# Mutations in a nanobody designed against RimI

The target is the Streptoalloteichus protein annotated as ribosomal protein S18 acetylase RimI, or possibly one domain of it. The binding site spans helices, strands and loops.

Target sequence: MSEYVIRPVQASDTDTVERMMALSDMCLGTGLGPVTRSQMLHDLADPAFAAFAACSAKDGAVLGVAEVRVLDTERYQQLVSTLPPGTLPARKDGDRLGWLGNEAVHPSHRRRGIGGRLRDVMLDWLRDRGCTAVYTLHWLSSPTSSSLPLLVAAGFTVVGVLPEYWTPTSLEAEGSRCLHCGPQCHCTAYLMHLPHL

Starting nanobody: QVQLQESGGGLVQAGGSLRLSCAVSGSGGTLYSEDWYRQAPGKQRELVASLFRYGTTNYADSVKGRFTITRDNAKNTVYLQMNSLKPEDTAVYYCHAAYISPANIFATTDYWGQGTQVTVSS

Folding the sequences together gives this model.
């Protein structure tokens, strides 16, 4: 019997929105920076964006969160512009692209399959919208995540290695802290690609 | 915080050249782009040139071949070299910088300068 359910997050559910933001900040650290409430509510109103929460059946506590998005032309160009030239594989004709965003599982509830279920829910959400390929960033040295094996098992491969990815942010953002490195981040991001959803 | 200060605007004859500078103080983290915009009286602000994080550029069709955006990393300054100026280039030119939100790479924090006037006489 599962002690939790995974459900989409509604902007009107202010308690869940606040709890998912708090969990993301705890698990991902200020090296990634907190998402403002206003930005989260803006995203939740966008039909190309969704967030999911794993919620305890017992008391409604948020045990895990995941964010997912369909990439429109503008957002795909934003992704390209943030990467060294030639990082992305050639876009296939007719591709509709998805993005796996932030994912976090509460430290006390890891190794319960929550991360894998959240990933599967995100991929199903993208399939339902006709997405044919997916990108995501993986934080290689995360002290709190084992998502790389899950991504590889789902068919993702590494298409970009981005050393020092969060370093400029960690140096300039007030209060920024990388959970692995401390005040100045040196972590590597893997840009990962699922070419056939 | 990031502050942008433009300089180098002024009056120039058609066919002439002008170089705008944008001094960037502070840092917003991971850069997405540095850009020049312009706004002529009664018109919408339009993008003129972009310089992206890894050095690629983009230009409005109306300025291609005449304008060049560059960056001096040592001075933390962005330049717009404007050659073969035309009266229709008359506008207030704004420097803009966008930094990637670390929590959402599809969101930026945008910073704007106060603008510098460029007037091209016929």
């Amino acid at each position: 019997m599962s002690e939790y359910v995974i459900r989409p997050v509604q902007a009107s559910d202010t308690d869940t929105v606040e709890r998912m933001m708090a969990l993301s900040d705890m698990c991902l650290g200020t090296g990634l920076g907190p998402v403002t409430r206003s930005q989260m509510l803006h995203d939740l109103a966008d039909p190309a964006f969704a967030a999911f929460a794993a919620c305890s059946a017992k008391d409604g506590a948020v045990l895990g969160v995941a964010e997912v998005r369909v990439l429109d032309t503008e957002r795909y160009q934003q992704l390209v512009s943030t990467l060294p030239p030639g990082t992305l594989p050639a876009r296939k004709d007719g591709d509709r692209l998805g993005w796996l965003g932030n994912e976090a599982v509460h430290p006390s509830h890891r190794r319960r399959g929550i991360g894998g279920r959240l990933r599967d829910v995100m991929l199903d959400w993208l399939r339902d919208r006709g997405c044919t390929a997916v990108y995501t960033l993986h934080w290689l040295s995360s002290p709190t995540s084992s998502s790389l094996p899950l991504l590889v098992a789902a068919g993702f491969t590494v298409v970009g290695v981005l050393p020092e990815y969060w370093t400029p942010t960690s140096l300039e953002a007030e209060g920024s802290r990388c959970l692995h490195c401390g005040p100045q981040c040196h972590c590597t991001a893997y840009l990962m690609h699922l070419p056939h959803l | 915080q990031v502050q942008l200060q433009e300089s180098g605007g002024g009056l120039v004859q058609a066919g002439g050249s002008l170089r705008l500078s944008c001094a960037v103080s502070g840092s917003g983290g991971t850069l997405y782009s540095e850009d020049w915009y312009r706004q002529a009286p009664g018109k919408q602000r339009e993008l003129v040139a972009s310089l992206f994080r890894y050095g690629t550029t983009n230009y409005a069709d109306s300025v291609k071949g005449r304008f060049t955006i560059t960056r001096d990393n040592a001075k933390n300054t962005v330049y717009l070299q404007m050659n073969s100026l035309k009266p229709e280039d008359t506008a207030v030119y704004y420097c803009h910088a966008a930094y990637i939100s670390p929590a959402n790479i599809f969101a930026t924090t945008d910073y704007w300068g106060q603008g510098t006037q460029v007037t091209v006489s016929s």

Residues are numbered sequentially along each chain, not by an antibody scheme. Initially, the binder's CDR3 reaches target Leu32, Asp43 and Trp99, while CDR1 and CDR2 meet the stretch from Gln78 to Pro84. All structures and binding changes come from a predictive model of each variant's interface, not from measurement. Each variant is made from, and compared with, the best design so far, called the parent.

## 1. Phe106Leu

Phe106Leu is predicted to reduce affinity sharply. The parent's CDR3 phenylalanine sits among target Arg69, Leu71, Arg75, Leu79 and Trp99, whereas the variant cannot be placed reliably. Leucine is also hydrophobic, but probably lacks the size and flat face to fill this pocket.

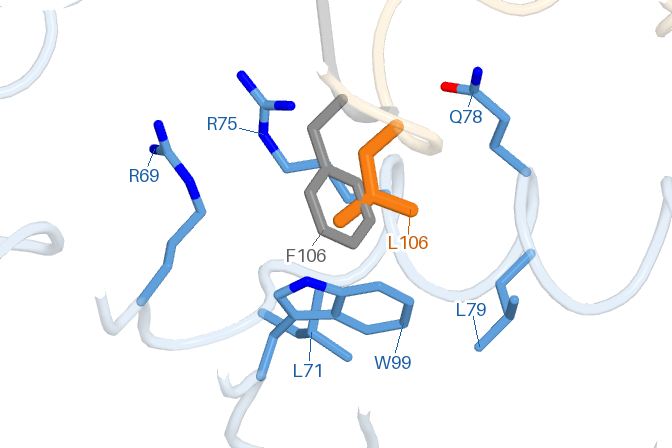
Phe106Leu near target Arg69, Arg75 and Trp99, with the old side chain gray, the new one orange and target residues blue. Throughout, dashed lines are the polar contacts of just the one model drawn; the text follows the consensus of the predictions, so the two can differ.

## 2. Tyr32Lys + Thr109Ser

For Tyr32Lys + Thr109Ser, the predicted strength of binding grows. In CDR1, lysine keeps tyrosine's contacts with target Gln78 and Thr82 but leaves Ser81, and the backbone of binder Ile105 gains a hydrogen bond to Gln78. CDR3 position 109 has no consistent contact before or after. Neither mutation can be credited alone, and both are carried forward.

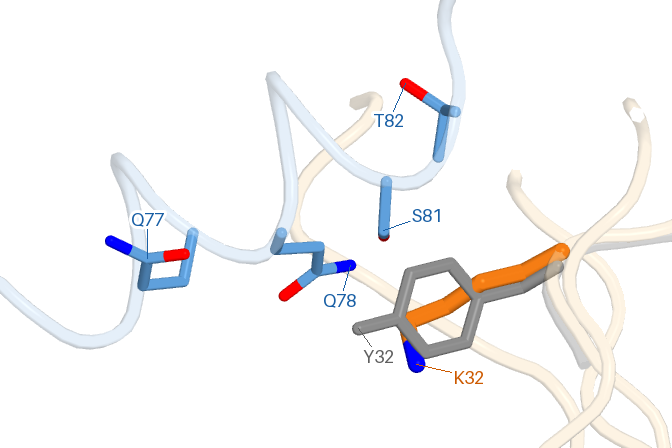
Tyr32Lys beside target Gln78, Ser81 and Thr82.

## 3. Tyr54Ile + Ile100Asn

With Tyr54Ile + Ile100Asn, the binder is expected to rank far below the parent. CDR2 Tyr54 rests against target Thr82, Leu83 and Pro84, while CDR3 Ile100 only grazes Thr82 and Tyr165. The variant has no dependable binding geometry, and this pairing cannot separate the lost ring from the added polar amide.

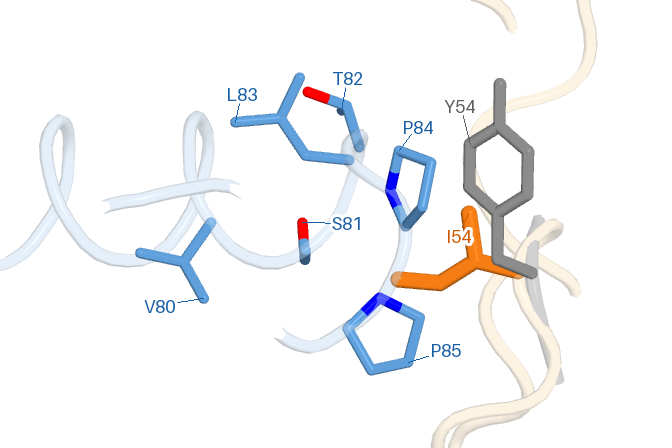
Tyr54Ile laid onto the parent's pose, near target Thr82, Leu83 and Pro84.

## 4. Phe52Ser

Phe52Ser is computed to be detrimental. The CDR2 ring lies against target Ser81, a contact that serine does not sustain. Binder Ile105 gains target Leu79 but loses its hydrogen bond to Gln78, and binder Lys32 and Pro102 leave Thr82 and Gly33, respectively. The ring may therefore help seat the other loops.

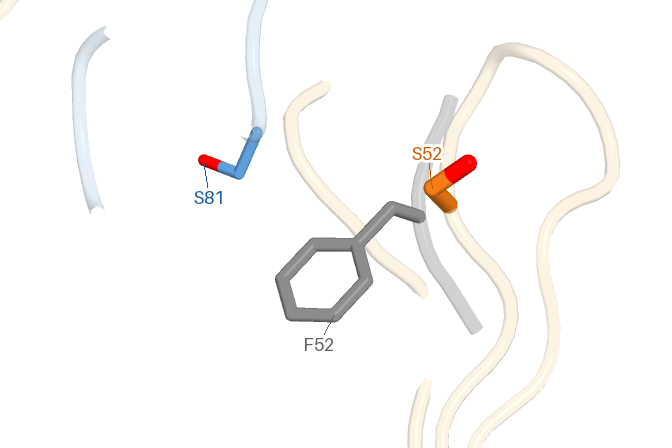
Phe52Ser beside target Ser81.

## 5. Thr56Ser + Ile105Ser

With Thr56Ser + Ile105Ser, modeled engagement with the target likely fades, and the binder's placement becomes uncertain. In the parent, CDR2 Thr56 merely brushes target Pro85, whereas CDR3 Ile105 leans on Trp99 and bonds to Gln78 through its backbone. Losing the hydrophobic contact with Trp99 is a plausible cause, although neither mutation is isolated.

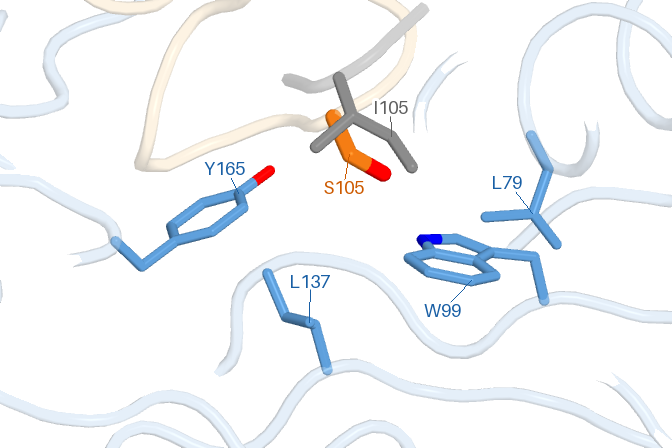
Ile105Ser near target Leu79, Trp99 and Leu137.

## 6. Lys32Asp

The modeling suggests that Lys32Asp greatly loosens binding. The parent's lysine lies along target Gln78 and Thr82, but no credible arrangement emerges with aspartate. Both tyrosine and lysine offer reach and nonpolar surface, so a short, negatively charged side chain may be a poor match for this helix.

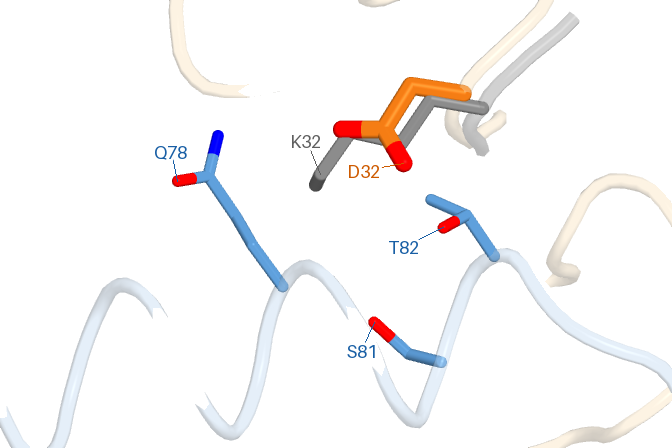
Lys32Asp near target Gln78, Ser81 and Thr82.

## 7. Tyr54Ile

Tyr54Ile alone is a strongly affinity-reducing change in the prediction. Tyrosine covers target Thr82, Leu83 and Pro84, and with isoleucine the complex is again unresolved. This mutation is enough to account for variant 3, leaving the effect of Ile100Asn unknown. A branched aliphatic group apparently cannot replace a broad ring here.

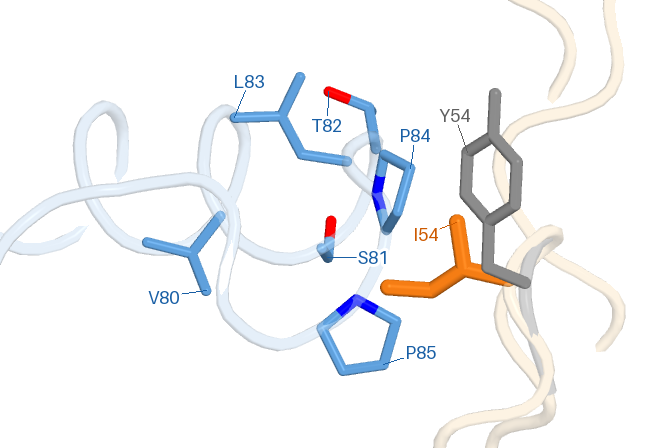
Tyr54Ile laid onto the parent's pose, beside target Thr82 through Pro85.

## 8. Glu34Thr

For Glu34Thr, computed binding strength increases. Neither side chain at this CDR1 position contacts the target consistently. Elsewhere, binder Arg53 now touches target Tyr165 and hydrogen-bonds to the backbones of Glu164 and Tyr165, while binder Ser27, Thr30 and Lys32 release Glu172, Thr169 and Gln78, respectively. The effect seems indirect, perhaps because removing a negative charge lets the loops resettle. Thr34 is carried forward.

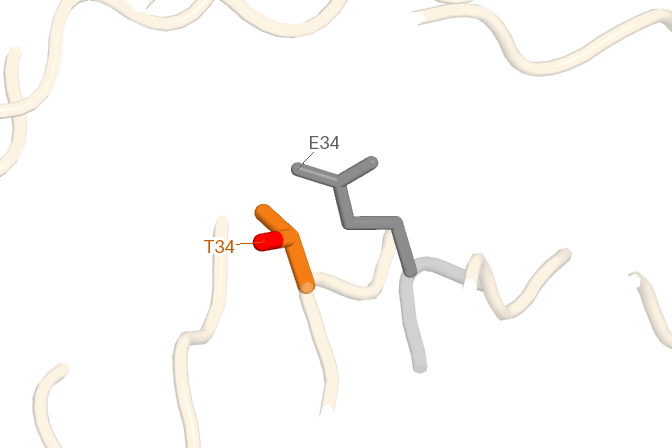
Glu34Thr, with no target residue close enough to be drawn.

## 9. Ala103Pro + Phe106Met

With Ala103Pro + Phe106Met, the predicted ranking falls far below the parent's, and the binding mode is poorly defined. In the parent's CDR3, Ala103 lightly contacts target Leu28, Glu67 and Asn102, and Phe106 fills the pocket by Trp99. Losing the ring would echo variant 1, but proline could also distort the loop.

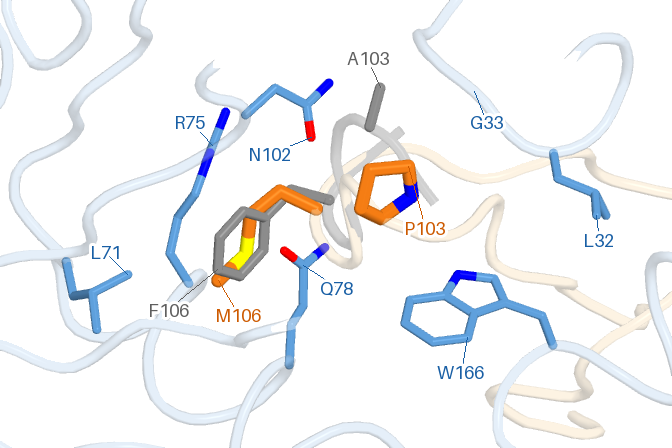
Ala103Pro + Phe106Met near target Leu32, Leu71, Arg75 and Asn102.

## 10. Pro102Lys

The prediction for Pro102Lys is beneficial. Lysine retains this CDR3 position's contacts with target Leu32 and Trp166, reaches Trp139, and forms a backbone-to-backbone hydrogen bond with Leu32. Unlike proline, it has a backbone NH, and its long chain can lie against aromatic rings. Both features may contribute, and Lys102 joins the parent.

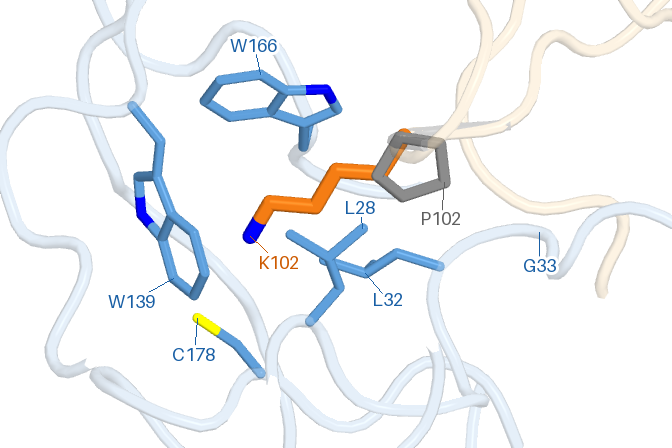
Pro102Lys among target Leu32, Trp139 and Trp166.

## 11. Leu31Phe + Ser101Ala

For Leu31Phe + Ser101Ala, predicted engagement remains about steady. CDR1 position 31 loses target Thr169, and CDR3 position 101 trades a hydrogen bond to the Gly33 backbone for simple contact. Binder Ala107 gains target Gln39, while binder Ile100 leaves Tyr165. These shifts may be minor or may cancel, and the parent is retained.

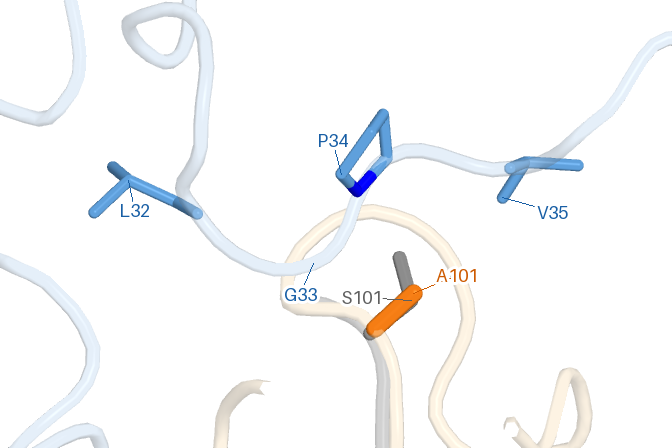
Ser101Ala beside target Leu32, Gly33 and Pro34.

## 12. Asn104Arg

The modeled complex suggests that Asn104Arg loosens binding. The CDR3 asparagine hydrogen-bonds to target Asp43, whereas arginine touches Val35 and forms salt bridges with Asp43 and Glu67. These apparently favorable contacts do not explain the decline. Accommodating a bulky, charged group near target Arg69 may cost more than it returns.

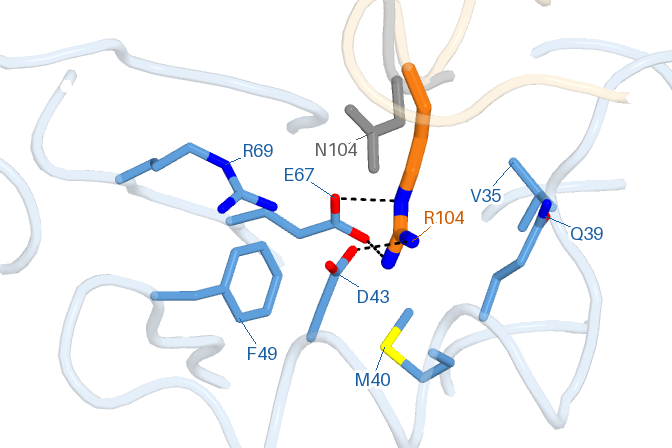
Asn104Arg near target Val35, Asp43, Glu67 and Arg69.

## 13. Lys102Leu

Lys102Leu is expected to reduce affinity. Leucine keeps target Leu32, Trp139 and Trp166 and adds Leu28, but loses the backbone bond to Leu32. Binder Ser101 and Thr108 also lose hydrogen bonds to target Gly33 and Gln39, and binder Leu31 leaves Thr169. Since leucine also has a backbone NH, lysine's unbranched shape or charge probably helps position the loop.

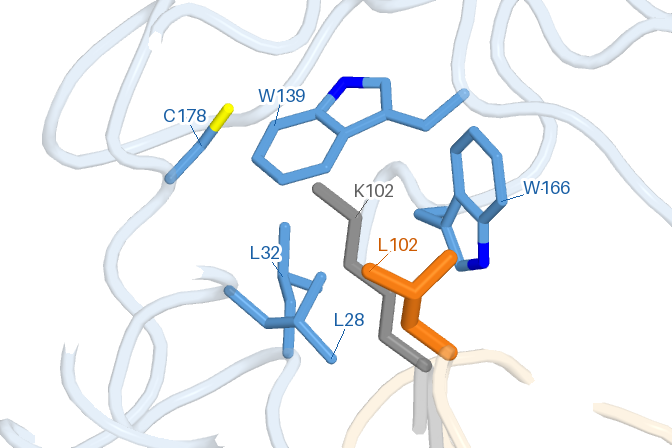
Lys102Leu among target Leu28, Leu32, Trp139 and Trp166.

## 14. Leu31Pro + Tyr54Trp

For Leu31Pro + Tyr54Trp, modeled binding strengthens. Proline gives up target Thr169, and tryptophan keeps Leu83 and Pro84 but not Thr82, which binder Lys32 now meets. Binder Arg53 shifts its side-chain packing from target Tyr165 to Pro168, framework Val2 reaches Glu172, and binder Ser27 and Thr30 leave Ala173 and Trp166. A larger ring or a stiffer CDR1 could be responsible, and both mutations are carried forward.

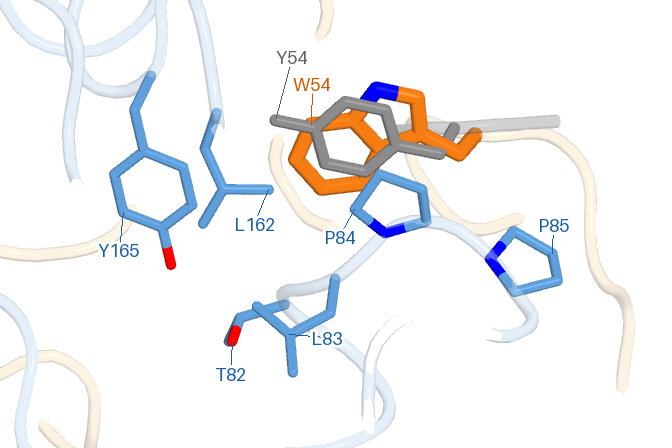
Tyr54Trp beside target Leu83, Pro84 and Pro85.

## 15. Trp54Tyr + Lys102Pro

With Trp54Tyr + Lys102Pro, the binder is predicted to rank below the parent. Tyrosine regains target Thr82, while proline gains Thr169 but loses Trp139 and the backbone bond to Leu32. Binder Asn104 picks up target Val35, and binder Ser101 loses packing against Gly33. Variant 10 suggests that proline contributes to the decline, leaving tyrosine's share uncertain.

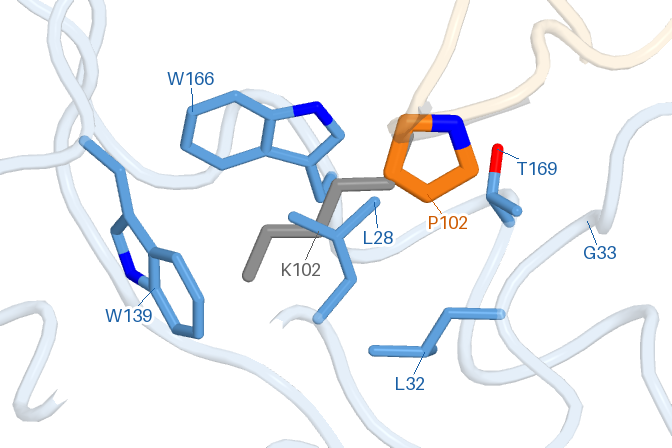
Lys102Pro near target Leu32, Trp139, Trp166 and Thr169.

## 16. Phe52Ser + Arg53Gly

Phe52Ser + Arg53Gly is computed to be highly detrimental. Serine only skims target Ser81, and glycine forfeits arginine's contact with Pro168 and its bonds to the Glu164 and Tyr165 backbones. Binder Thr56 leaves target Pro85, although binder Ile105 gains Leu79. The drop exceeds that for Phe52Ser alone, suggesting that Arg53 matters too, though the parents differ.

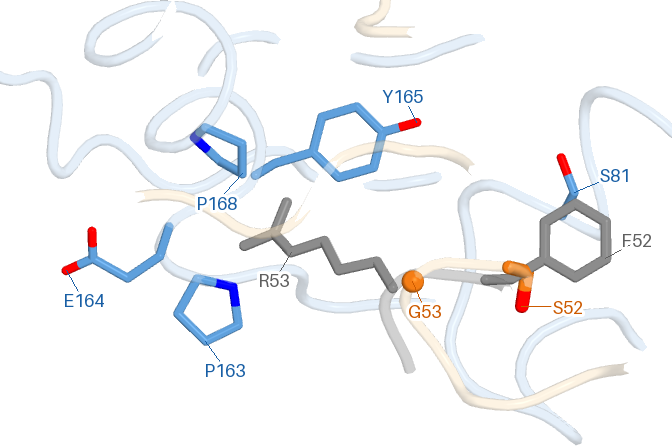
Phe52Ser + Arg53Gly near target Ser81, Glu164, Tyr165 and Pro168.

## Final design and the preferences of the site

The best design is variant 14, which carries Leu31Pro + Tyr32Lys + Glu34Thr + Tyr54Trp + Pro102Lys + Thr109Ser. Its interface is modeled with confidence, and it is predicted to bind far better than the starting nanobody.

Final sequence: QVQLQESGGGLVQAGGSLRLSCAVSGSGGTPKSTDWYRQAPGKQRELVASLFRWGTTNYADSVKGRFTITRDNAKNTVYLQMNSLKPEDTAVYYCHAAYISKANIFATSDYWGQGTQVTVSS

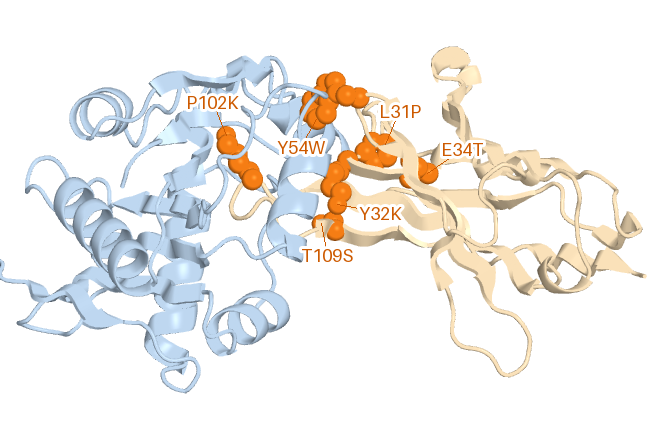
The final complex, with the target pale blue, the binder pale orange and side chains that differ from the start shown as orange spheres.

In CDR3, the predictions favor Phe106 in the pocket by target Trp99, probably supported by hydrophobic Ile105. They also favor long, unbranched Lys102 against target Leu32, Trp139 and Trp166, and compact, neutral Asn104 at Asp43.

In CDR2, they favor aromatic rings at positions 52 and 54, facing target Ser81 through Pro84, and probably Arg53 to bond with the backbone at Glu164 and Tyr165. In CDR1, position 32 appears to need a long side chain reaching target Thr82, and position 34 does better with threonine than with glutamate.

The predictions argue against replacing the rings at 52, 54 or 106 with smaller, nonaromatic groups, and against aspartate at 32, proline or leucine at 102, and arginine at 104. At this site, added salt bridges or hydrophobic contacts do not by themselves improve predicted binding, and a close fit that preserves the backbone hydrogen bonds around CDR3 appears to be the better guide.